Mutations in a minibinder against an actinomycete carrier domain

The target was a carrier domain-containing protein from Actinomycetes.

Target sequence: MTAAMSRDTAETTVRTALRGFAPESYLRAVSEDDSLRATLELDSIDYLTFIERLSAARGARIEEDDYPRLATIRSCVDFLTER

Starting binder sequence: SEEKLKKLIKNVLDALAELIRLIREGASEKELDEAAGKTLLAKIRANNFIPETEKEKEIAEFYEKNEEELLEPYAEYLKLHEKRRIERFEEKHQ

Predicted starting complex, target first:
């Protein structure tokens, strides 16, 4: 049984996975309730790449049915910290 | 099943071959992005398969061992895509 990720670790994980999609100063300014796809103007490739990075960082797959839950930093953190 | 895993891997190879063909032919950015996106989705689906039998584990391990080299042209295209998106983002949000 793998322990759940802390919220601080999860937020760092999410923000790290967003690197490369916009300049760092802009990424640091993204609010946790901002829509990631709209705010960063992610196309399908960008969004799937982000999900792949989250999956790798947590060491487990992310089901396609869960993708809609990964809309904001807050919802991604909630997802990563679930048991 | 073994057949499902082999099909998922075949989908990666087919999508990759199409991307490579389009790159070689100088296809439009839109066509290339679409083909790259299909390759990425196929890759994710193959990597999400949970092998249960020893045969499935063998196939999955063989694919995993060779995946990076196999997908090198795809990885190179994604670097270009990311670079272009940053440049466009900076132009738009000066």
């Amino acid at each position: 049984m793998t322990a759940a990720m802390s919220r601080d670790t999860a937020e760092t994980t999410v923000r790290t996975a967003l690197r490369g999609f916009a300049p760092e100063s802009y990424l640091r300014a993204v609010s946790e309730d901002d829509s990631l796809r709209a705010t960063l103007e992610l196309d399908s490739i960008d969004y799937l790449t982000f999900i792949e990075r989250l999956s790798a960082a947590r060491g487990a797959r992310i089901e396609e049915d869960d993708y809609p839950r990964l809309a904001t930093i807050r919802s991604c953190v909630d997802f990563l910290t679930e048991r | 099943s073994e057949e499902k895993l082999k099909k998922l891997i075949k989908n990666v190879l087919d999508a990759l071959a199409e991307l490579i063909r389009l790159i070689r032919e100088g296809a439009s950015e839109k066509e290339l992005d679409e083909a790259a996106g299909k390759t990425l989705l196929a890759k994710i689906r193959a990597n999400n398969f949970i092998p249960e039998t020893e045969k499935e584990k063998e196939i999955a391990e063989f694919y995993e061992k060779n995946e990076e080299e196999l997908l090198e042209p795809y990885a190179e295209y994604l670097k270009l895509h990311e670079k272009r998106r940053i440049e466009r983002f900076e132009e738009k949000h000066q």

All structures and changes in binding described here were predicted by computation, and none was measured.

The first mutant changed the binder's isoleucine 50 to lysine and lysine 92 to leucine. Ile50, in a loop, had rested against target Arg61, and Lys92, in the third helix, had formed a salt bridge with target Glu41. The modelled interface deteriorated, and the starting design was retained. Both new side chains only grazed those partners. A positive charge beside an arginine and the loss of an ion pair were both plausible costs, but their effects could not be separated.

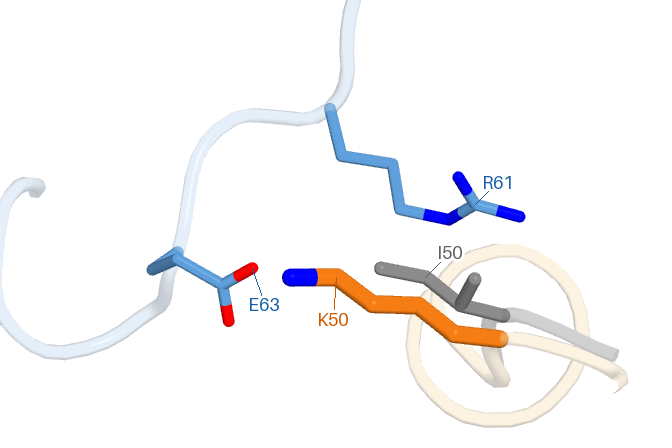
Isoleucine 50 to lysine near target Arg61 and Glu63, with the old side chain in gray, the new one in orange and target residues in blue. Each close-up shows one of several predicted models, with close polar atoms joined by dashes; a bond that most other predictions lack is treated as absent in the text.

The next mutant combined glutamate 82 to methionine with lysine 92 to glutamine, both in the binder's third helix. Glu82 had lain against target Gly20, while Lys92 had paired with target Glu41. A severe deterioration of the modelled interface followed, and neither mutation was kept. The binder could no longer be placed reliably on the target, so there were no trustworthy contacts to explain the result.

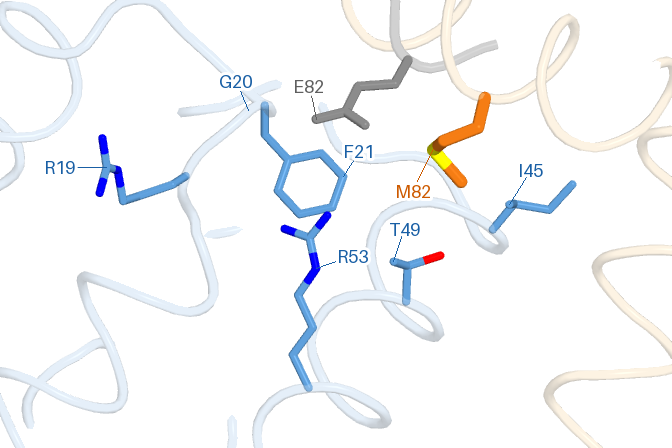
Glutamate 82 to methionine, with target residues including Gly20, Phe21 and Arg53.

One turn along that helix, isoleucine 86 was changed to methionine. The isoleucine had touched Gly20, Phe21 and Ala22 in a target loop. The modelled interface improved greatly, making this the best design so far. Met86 lay across target Gly20, Ala22 and Pro23, exchanging the phenylalanine for the proline. Its flexible, unbranched side chain probably followed the loop more closely than isoleucine could.

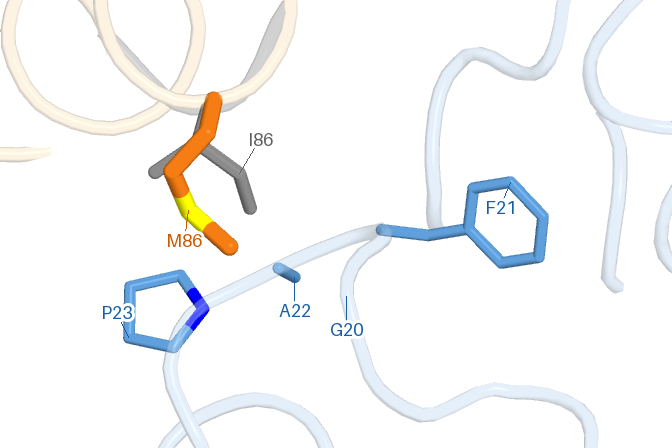
Isoleucine 86 to methionine beside target Gly20, Phe21, Ala22 and Pro23.

With Met86 in place, the binder's arginine 45 was changed to valine and isoleucine 50 to valine. Arg45, in the second helix, had made a salt bridge to target Glu64, and Ile50 had leaned on target Arg61. The modelled interface deteriorated sharply, and the pair was dropped. Val45 found no lasting partner, and Val50 scarcely reached the target arginine. Both side chains seemed too short for this edge of the site, and valine had no charge to offer the glutamate.

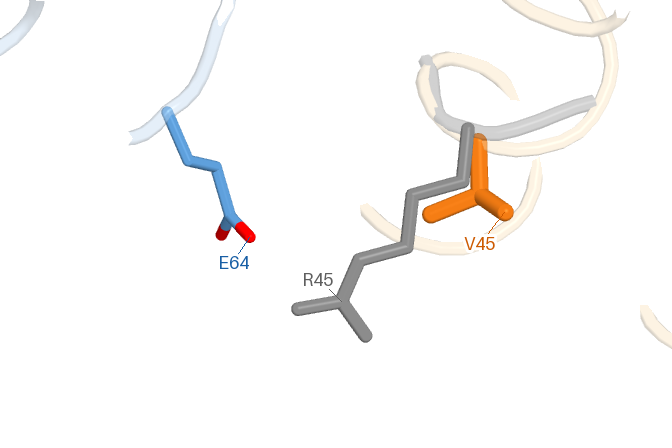
Arginine 45 to valine, shown with target Glu64.

Leucine 78 to proline altered a residue in the binder's third helix that had only brushed target Ile45. This mutant was discarded after a large deterioration of the modelled interface. No dependable arrangement of the complex emerged. Proline lacks the amide hydrogen needed within a helix, so a disturbed backbone was a likelier cause than the loss of so light a contact.

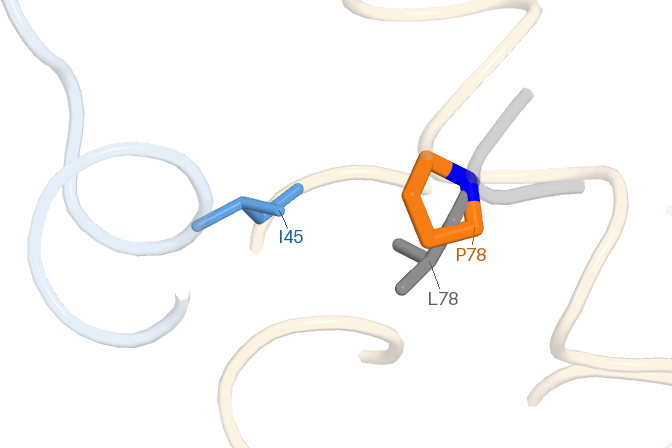
Leucine 78 to proline near target Ile45.

Phenylalanine 89 to tyrosine added a hydroxyl to a binder ring that had nestled among target Ala22, Pro23, Tyr26 and Leu40. The modelled interface deteriorated greatly, so the phenylalanine stayed. Tyr89 lost touch with target Leu40. Nearby, binder Glu90 left target Pro23, and binder His93 lost its contact with target Tyr26 and its hydrogen bond to target Glu41. The largely nonpolar pocket may have had no room for a hydroxyl, displacing the end of the helix.

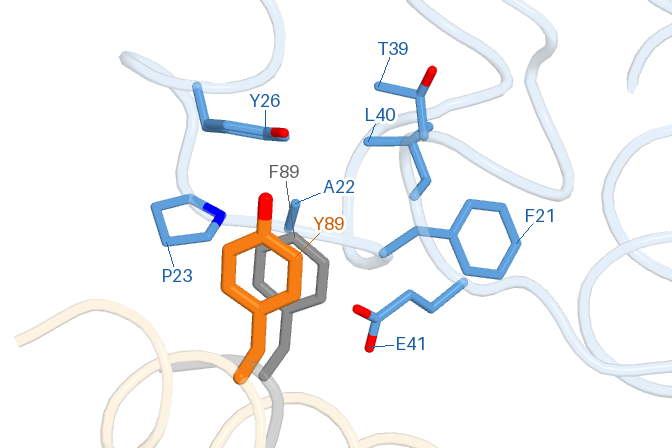
Phenylalanine 89 to tyrosine among target residues including Ala22, Pro23, Tyr26 and Leu40.

At the binder's C terminus, glutamine 94, which had no persistent contact with the target, was changed to tyrosine. The modelled interface deteriorated, and the mutation was set aside. Tyr94 reached target Pro23, but the hydrogen bond from binder His93 to target Glu41 disappeared. Seating the new ring may have pulled its neighbour out of position.

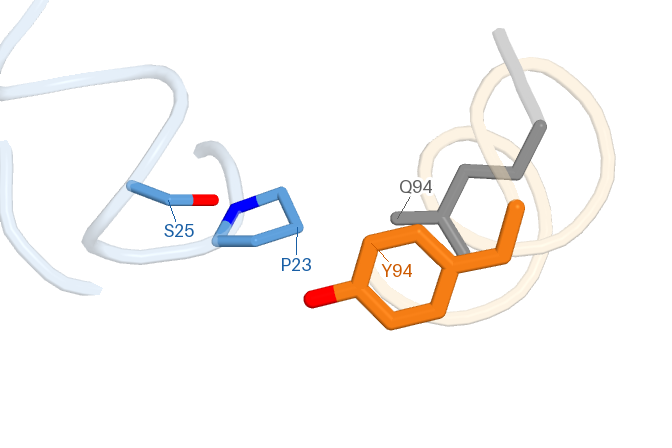
Glutamine 94 to tyrosine, with target Pro23 and Ser25.

Glutamate 90 to phenylalanine replaced a third-helix residue that had rested on target Pro23. Here the modelled interface deteriorated, leaving the best design so far unchanged. Phe90 touched the same proline, so the contacts did not explain the loss.

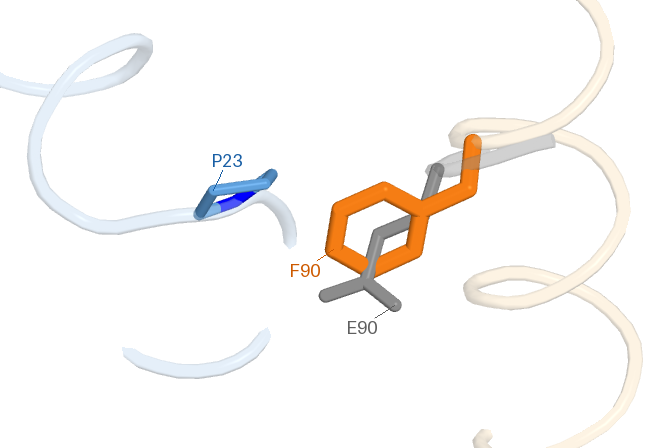
Glutamate 90 to phenylalanine next to target Pro23.

In the binder's second helix, asparagine 48 was changed to aspartate. Asn48 had lain against target Arg61 and made a backbone hydrogen bond with it. The result was a deterioration of the modelled interface, and asparagine was retained. Asp48 still touched the arginine, but the hydrogen bond was gone and no salt bridge replaced it. Opposite charge was apparently not enough without the geometry to pair.

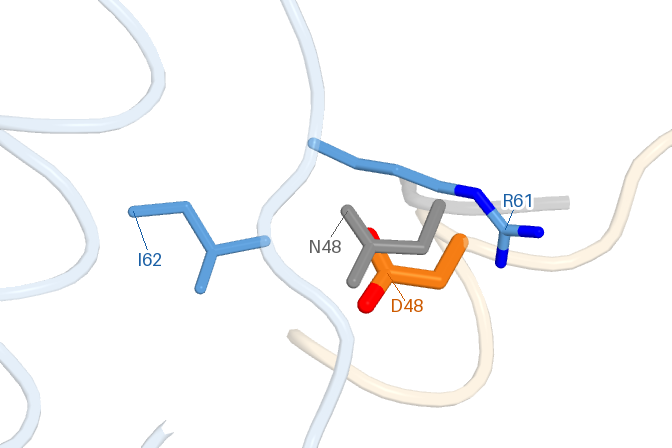
Asparagine 48 to aspartate beside target Arg61 and Ile62.

Two binder side chains were then shortened together, isoleucine 44 to valine and glutamate 90 to aspartate. They had touched target Leu48 and Pro23, respectively. The modelled interface deteriorated severely, and both mutations were abandoned. The predicted position of the binder became too uncertain to interpret. Shorter side chains might have loosened the packing at either site, but neither could be singled out.

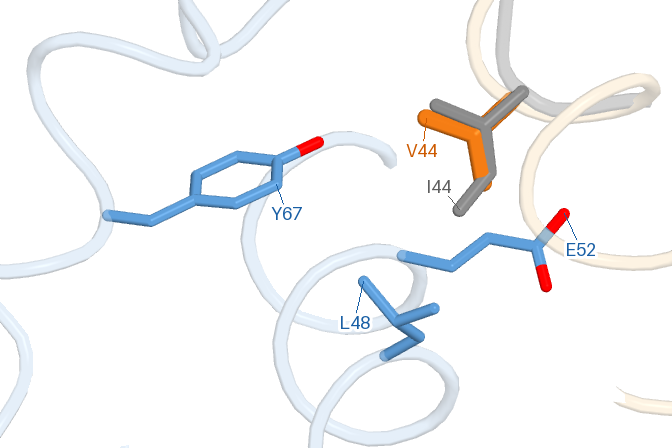
Isoleucine 44 to valine, with target Leu48, Glu52 and Tyr67.

Another mutant carried asparagine 47 to glutamine in the second helix and tyrosine 74 to leucine in the third. Neither original residue had engaged the target consistently. The modelled interface improved, and both mutations joined Met86 in the best design so far. Gln47 lightly met target Glu52 and Arg61, while Leu74 had no regular target partner. Elsewhere, binder Leu41 settled against target Leu48, and binder Leu40 withdrew from target Ile45. The benefit may have been indirect, through a small shift of the helices, and could not be assigned to either mutation alone.

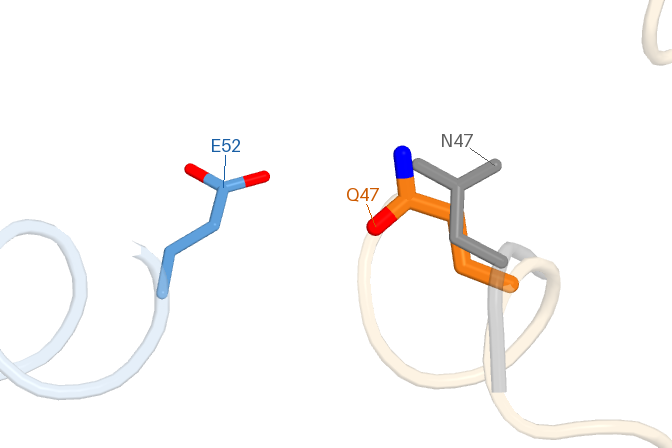
Asparagine 47 to glutamine near target Glu52.

Lysine 43 to histidine was next paired with glutamate 82 to aspartate. Binder Lys43 had formed a salt bridge with target Glu52, and binder Glu82 by now formed one with target Arg53 while touching target Gly20. The modelled interface held about level, and the mutant was not adopted. Both bridges vanished, and Asp82 sat near the like charge of target Asp46, although binder Leu78 gained contact with target Ile45. That packing may have compensated, but the contacts did not clearly explain why so little changed.

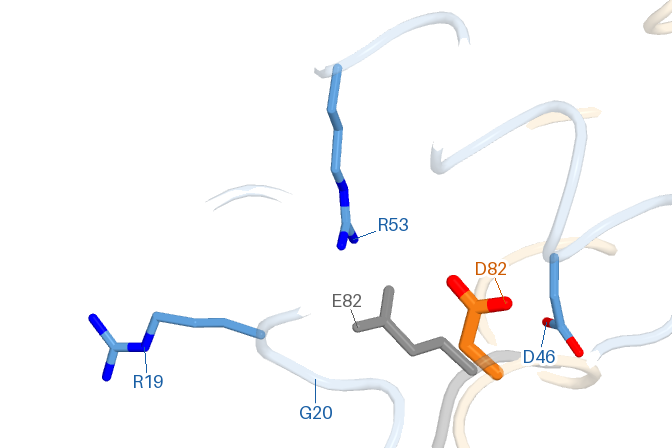
Glutamate 82 to aspartate, with target Arg19, Gly20, Asp46 and Arg53.

Arginine 85 to glutamate reversed a charge in the binder's third helix. Arg85 had hydrogen bonded to the backbone of target Phe21, Leu40 and Glu41, lain against the phenylalanine and formed a salt bridge with target Asp46. The modelled interface was essentially unchanged, and arginine remained. Glu85 lost those interactions and lay near the negative charges of target Asp43 and Asp46, while binder Phe89 gained contact with target Glu41. The arginine was perhaps worth less than its bonds suggested, since stripping water from a charged group is costly.

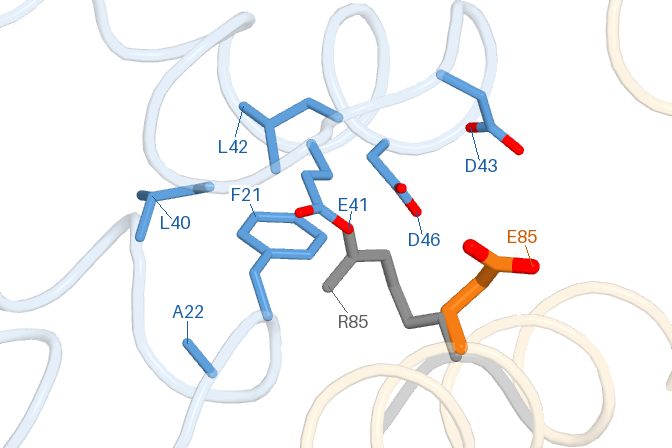
Arginine 85 to glutamate among target residues including Phe21, Asp43 and Asp46.

The same position was then changed from arginine 85 to histidine, again removing the side chain that had linked the target backbone and target Asp46. This time the modelled interface improved, and His85 was carried forward. It hydrogen bonded to target Asp46 and to the backbone of target Phe21 and Leu40, with its ring against target Phe21, Glu41 and Leu42. Binder Glu82 and Met86 both gained contact with target Phe21, and binder Asn48 bonded to the backbone of target Ile62. A compact polar ring probably satisfied the site while letting neighbouring residues draw closer.

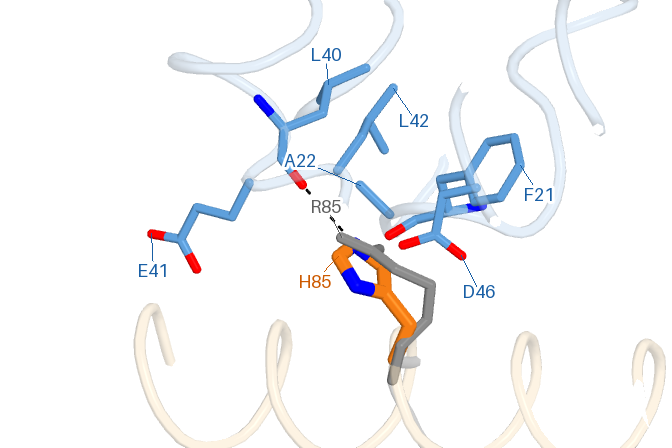
Arginine 85 to histidine, with target residues including Phe21, Leu40, Glu41, Leu42 and Asp46.

Glutamine 47 to serine shortened a binder side chain that had just skimmed target Glu52. It made no appreciable difference to the modelled interface, and Gln47 was kept. Ser47 had no stable contact with the target, which suggested that the glutamine's light touch contributed little.

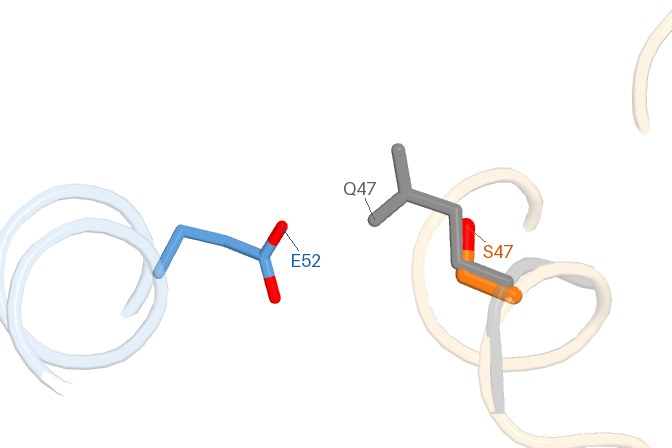
Glutamine 47 to serine near target Glu52.

The binder's leucine 40 was then changed to methionine, together with histidine 85 to isoleucine. The leucine had touched target Leu48, and the histidine had bonded to target Asp46 and the nearby loop backbones. The modelled interface deteriorated steeply, and neither mutation was taken further. Met40 spread across target Ile45, Leu48 and Thr49, but Ile85 kept only a contact with target Phe21. Binder Glu82 and Met86 both lost that phenylalanine, and Met86 also left target Gly20. A branched, nonpolar residue may have fitted poorly among polar groups, though a cost from the methionine could not be excluded.

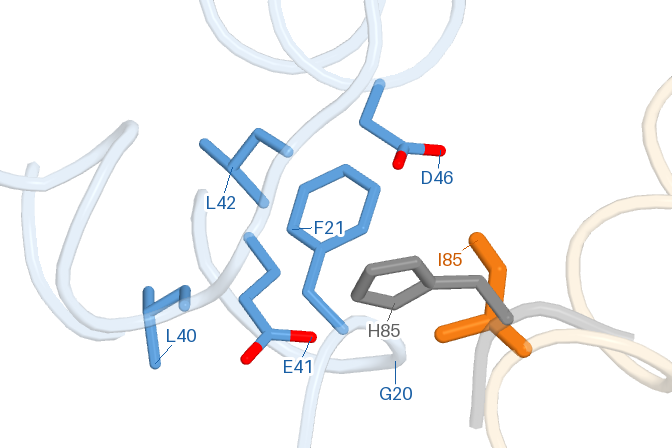
Histidine 85 to isoleucine, with target residues including Phe21, Leu40 and Asp46.

Phenylalanine 89 to isoleucine removed the binder ring that now touched target Ala22, Pro23, Tyr26, Leu40 and Glu41. The modelled interface deteriorated, so Phe89 was retained. Of those partners, Ile89 reached only Ala22 and Glu41. The hydrogen bonds from binder His85 to target Asp46 and from binder His93 to target Glu41 were also lost. Taken with the tyrosine mutant, this suggested a pocket suited to a side chain both broad and nonpolar.

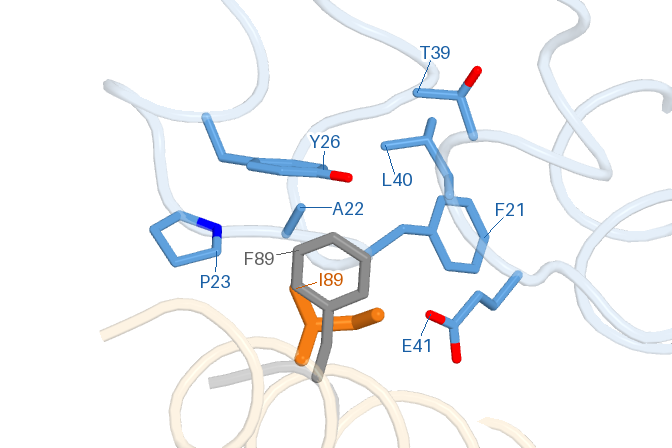
Phenylalanine 89 to isoleucine among target residues including Ala22, Pro23, Tyr26, Leu40 and Glu41.

Glutamate 82 to aspartate was next made alone. Binder Glu82 had rested on target Gly20 and Phe21 and paired with target Arg53. With the shorter acid the modelled interface deteriorated, and the mutation was rejected. Asp82 lost these contacts and lay close to target Asp46. Binder His81 lost its bond to that aspartate, and binder Met86 left target Phe21. Shorter reach and charge repulsion were likely causes. The cost seemed to depend on context, since the same mutation had been tolerated when the binder carried His43 and Arg85.

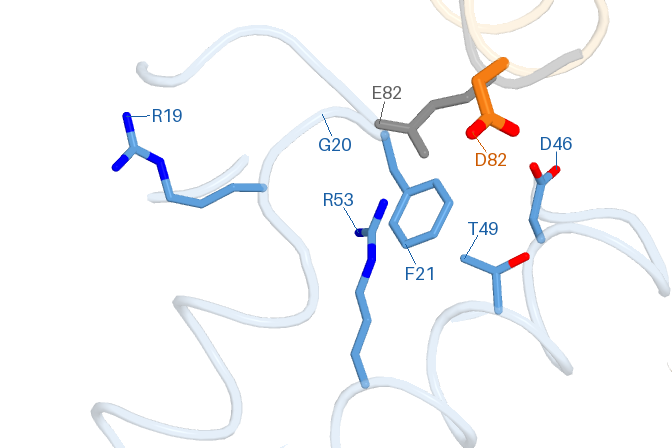
Glutamate 82 to aspartate, with target residues including Gly20, Phe21, Asp46 and Arg53.

Histidine 81 to methionine replaced a third-helix residue that had hydrogen bonded to target Asp43 and Asp46 while touching target Ile45. There was a large deterioration of the modelled interface, and histidine stayed. Met81 preserved the nonpolar contact but bonded to neither aspartate. Binder Asp33 also left target Ile45, and binder His85 lost its bond to target Asp46. His81 therefore appeared to anchor a polar network that packing alone could not replace.

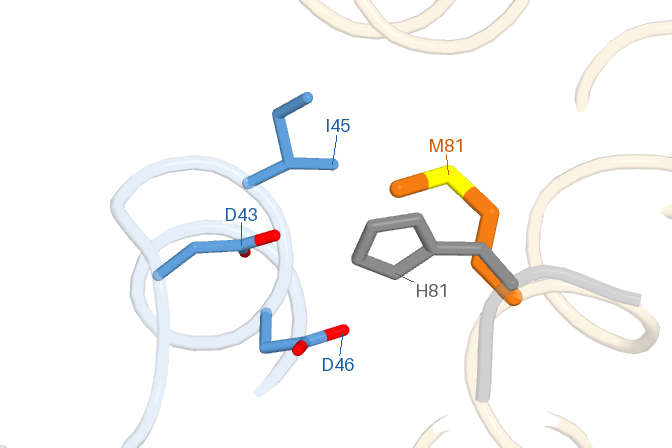
Histidine 81 to methionine beside target Asp43, Ile45 and Asp46.

The best design overall carried isoleucine 86 to methionine, asparagine 47 to glutamine, tyrosine 74 to leucine and arginine 85 to histidine. Its modelled interface was greatly improved over the start and was predicted with confidence.

Final binder sequence: SEEKLKKLIKNVLDALAELIRLIREGASEKELDEAAGKTLLAKIRAQNFIPETEKEKEIAEFYEKNEEELLEPLAEYLKLHEKRHMERFEEKHQ

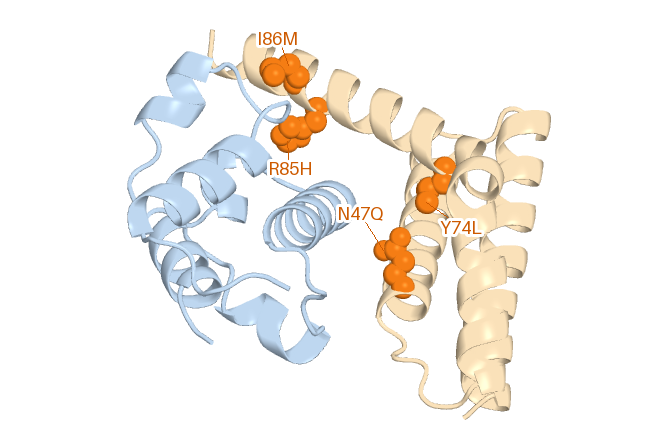
The final complex, with the target in pale blue, the binder in pale orange and side chains that differ from the start as orange spheres.

Against this target, the predictions favored a binder whose third helix fitted closely against the loop from target Gly20 to Pro23 and the neighbouring acidic patch. The loop was best served by a flexible methionine at binder position 86 and a nonpolar phenylalanine ring at 89. Target Asp43 and Asp46 were best met by histidines at binder positions 81 and 85, compact residues able both to pack and to hydrogen bond. At binder position 82, glutamate had the length to reach target Arg53.

On the second helix and its following loop, the favored design kept nonpolar residues at binder positions 40 and 44 against target Leu48, arginine at 45 opposite target Glu64, and asparagine at 48 and isoleucine at 50 beside target Arg61. It also kept binder Lys92 paired with target Glu41. Apart from position 48, the evidence for these came from paired mutations and was less certain. The predictions argued against proline within the third helix, nonpolar replacements for the two histidines, aspartate at 48 or 82, tyrosine or isoleucine at 89, and added aromatic rings at 90 or 94.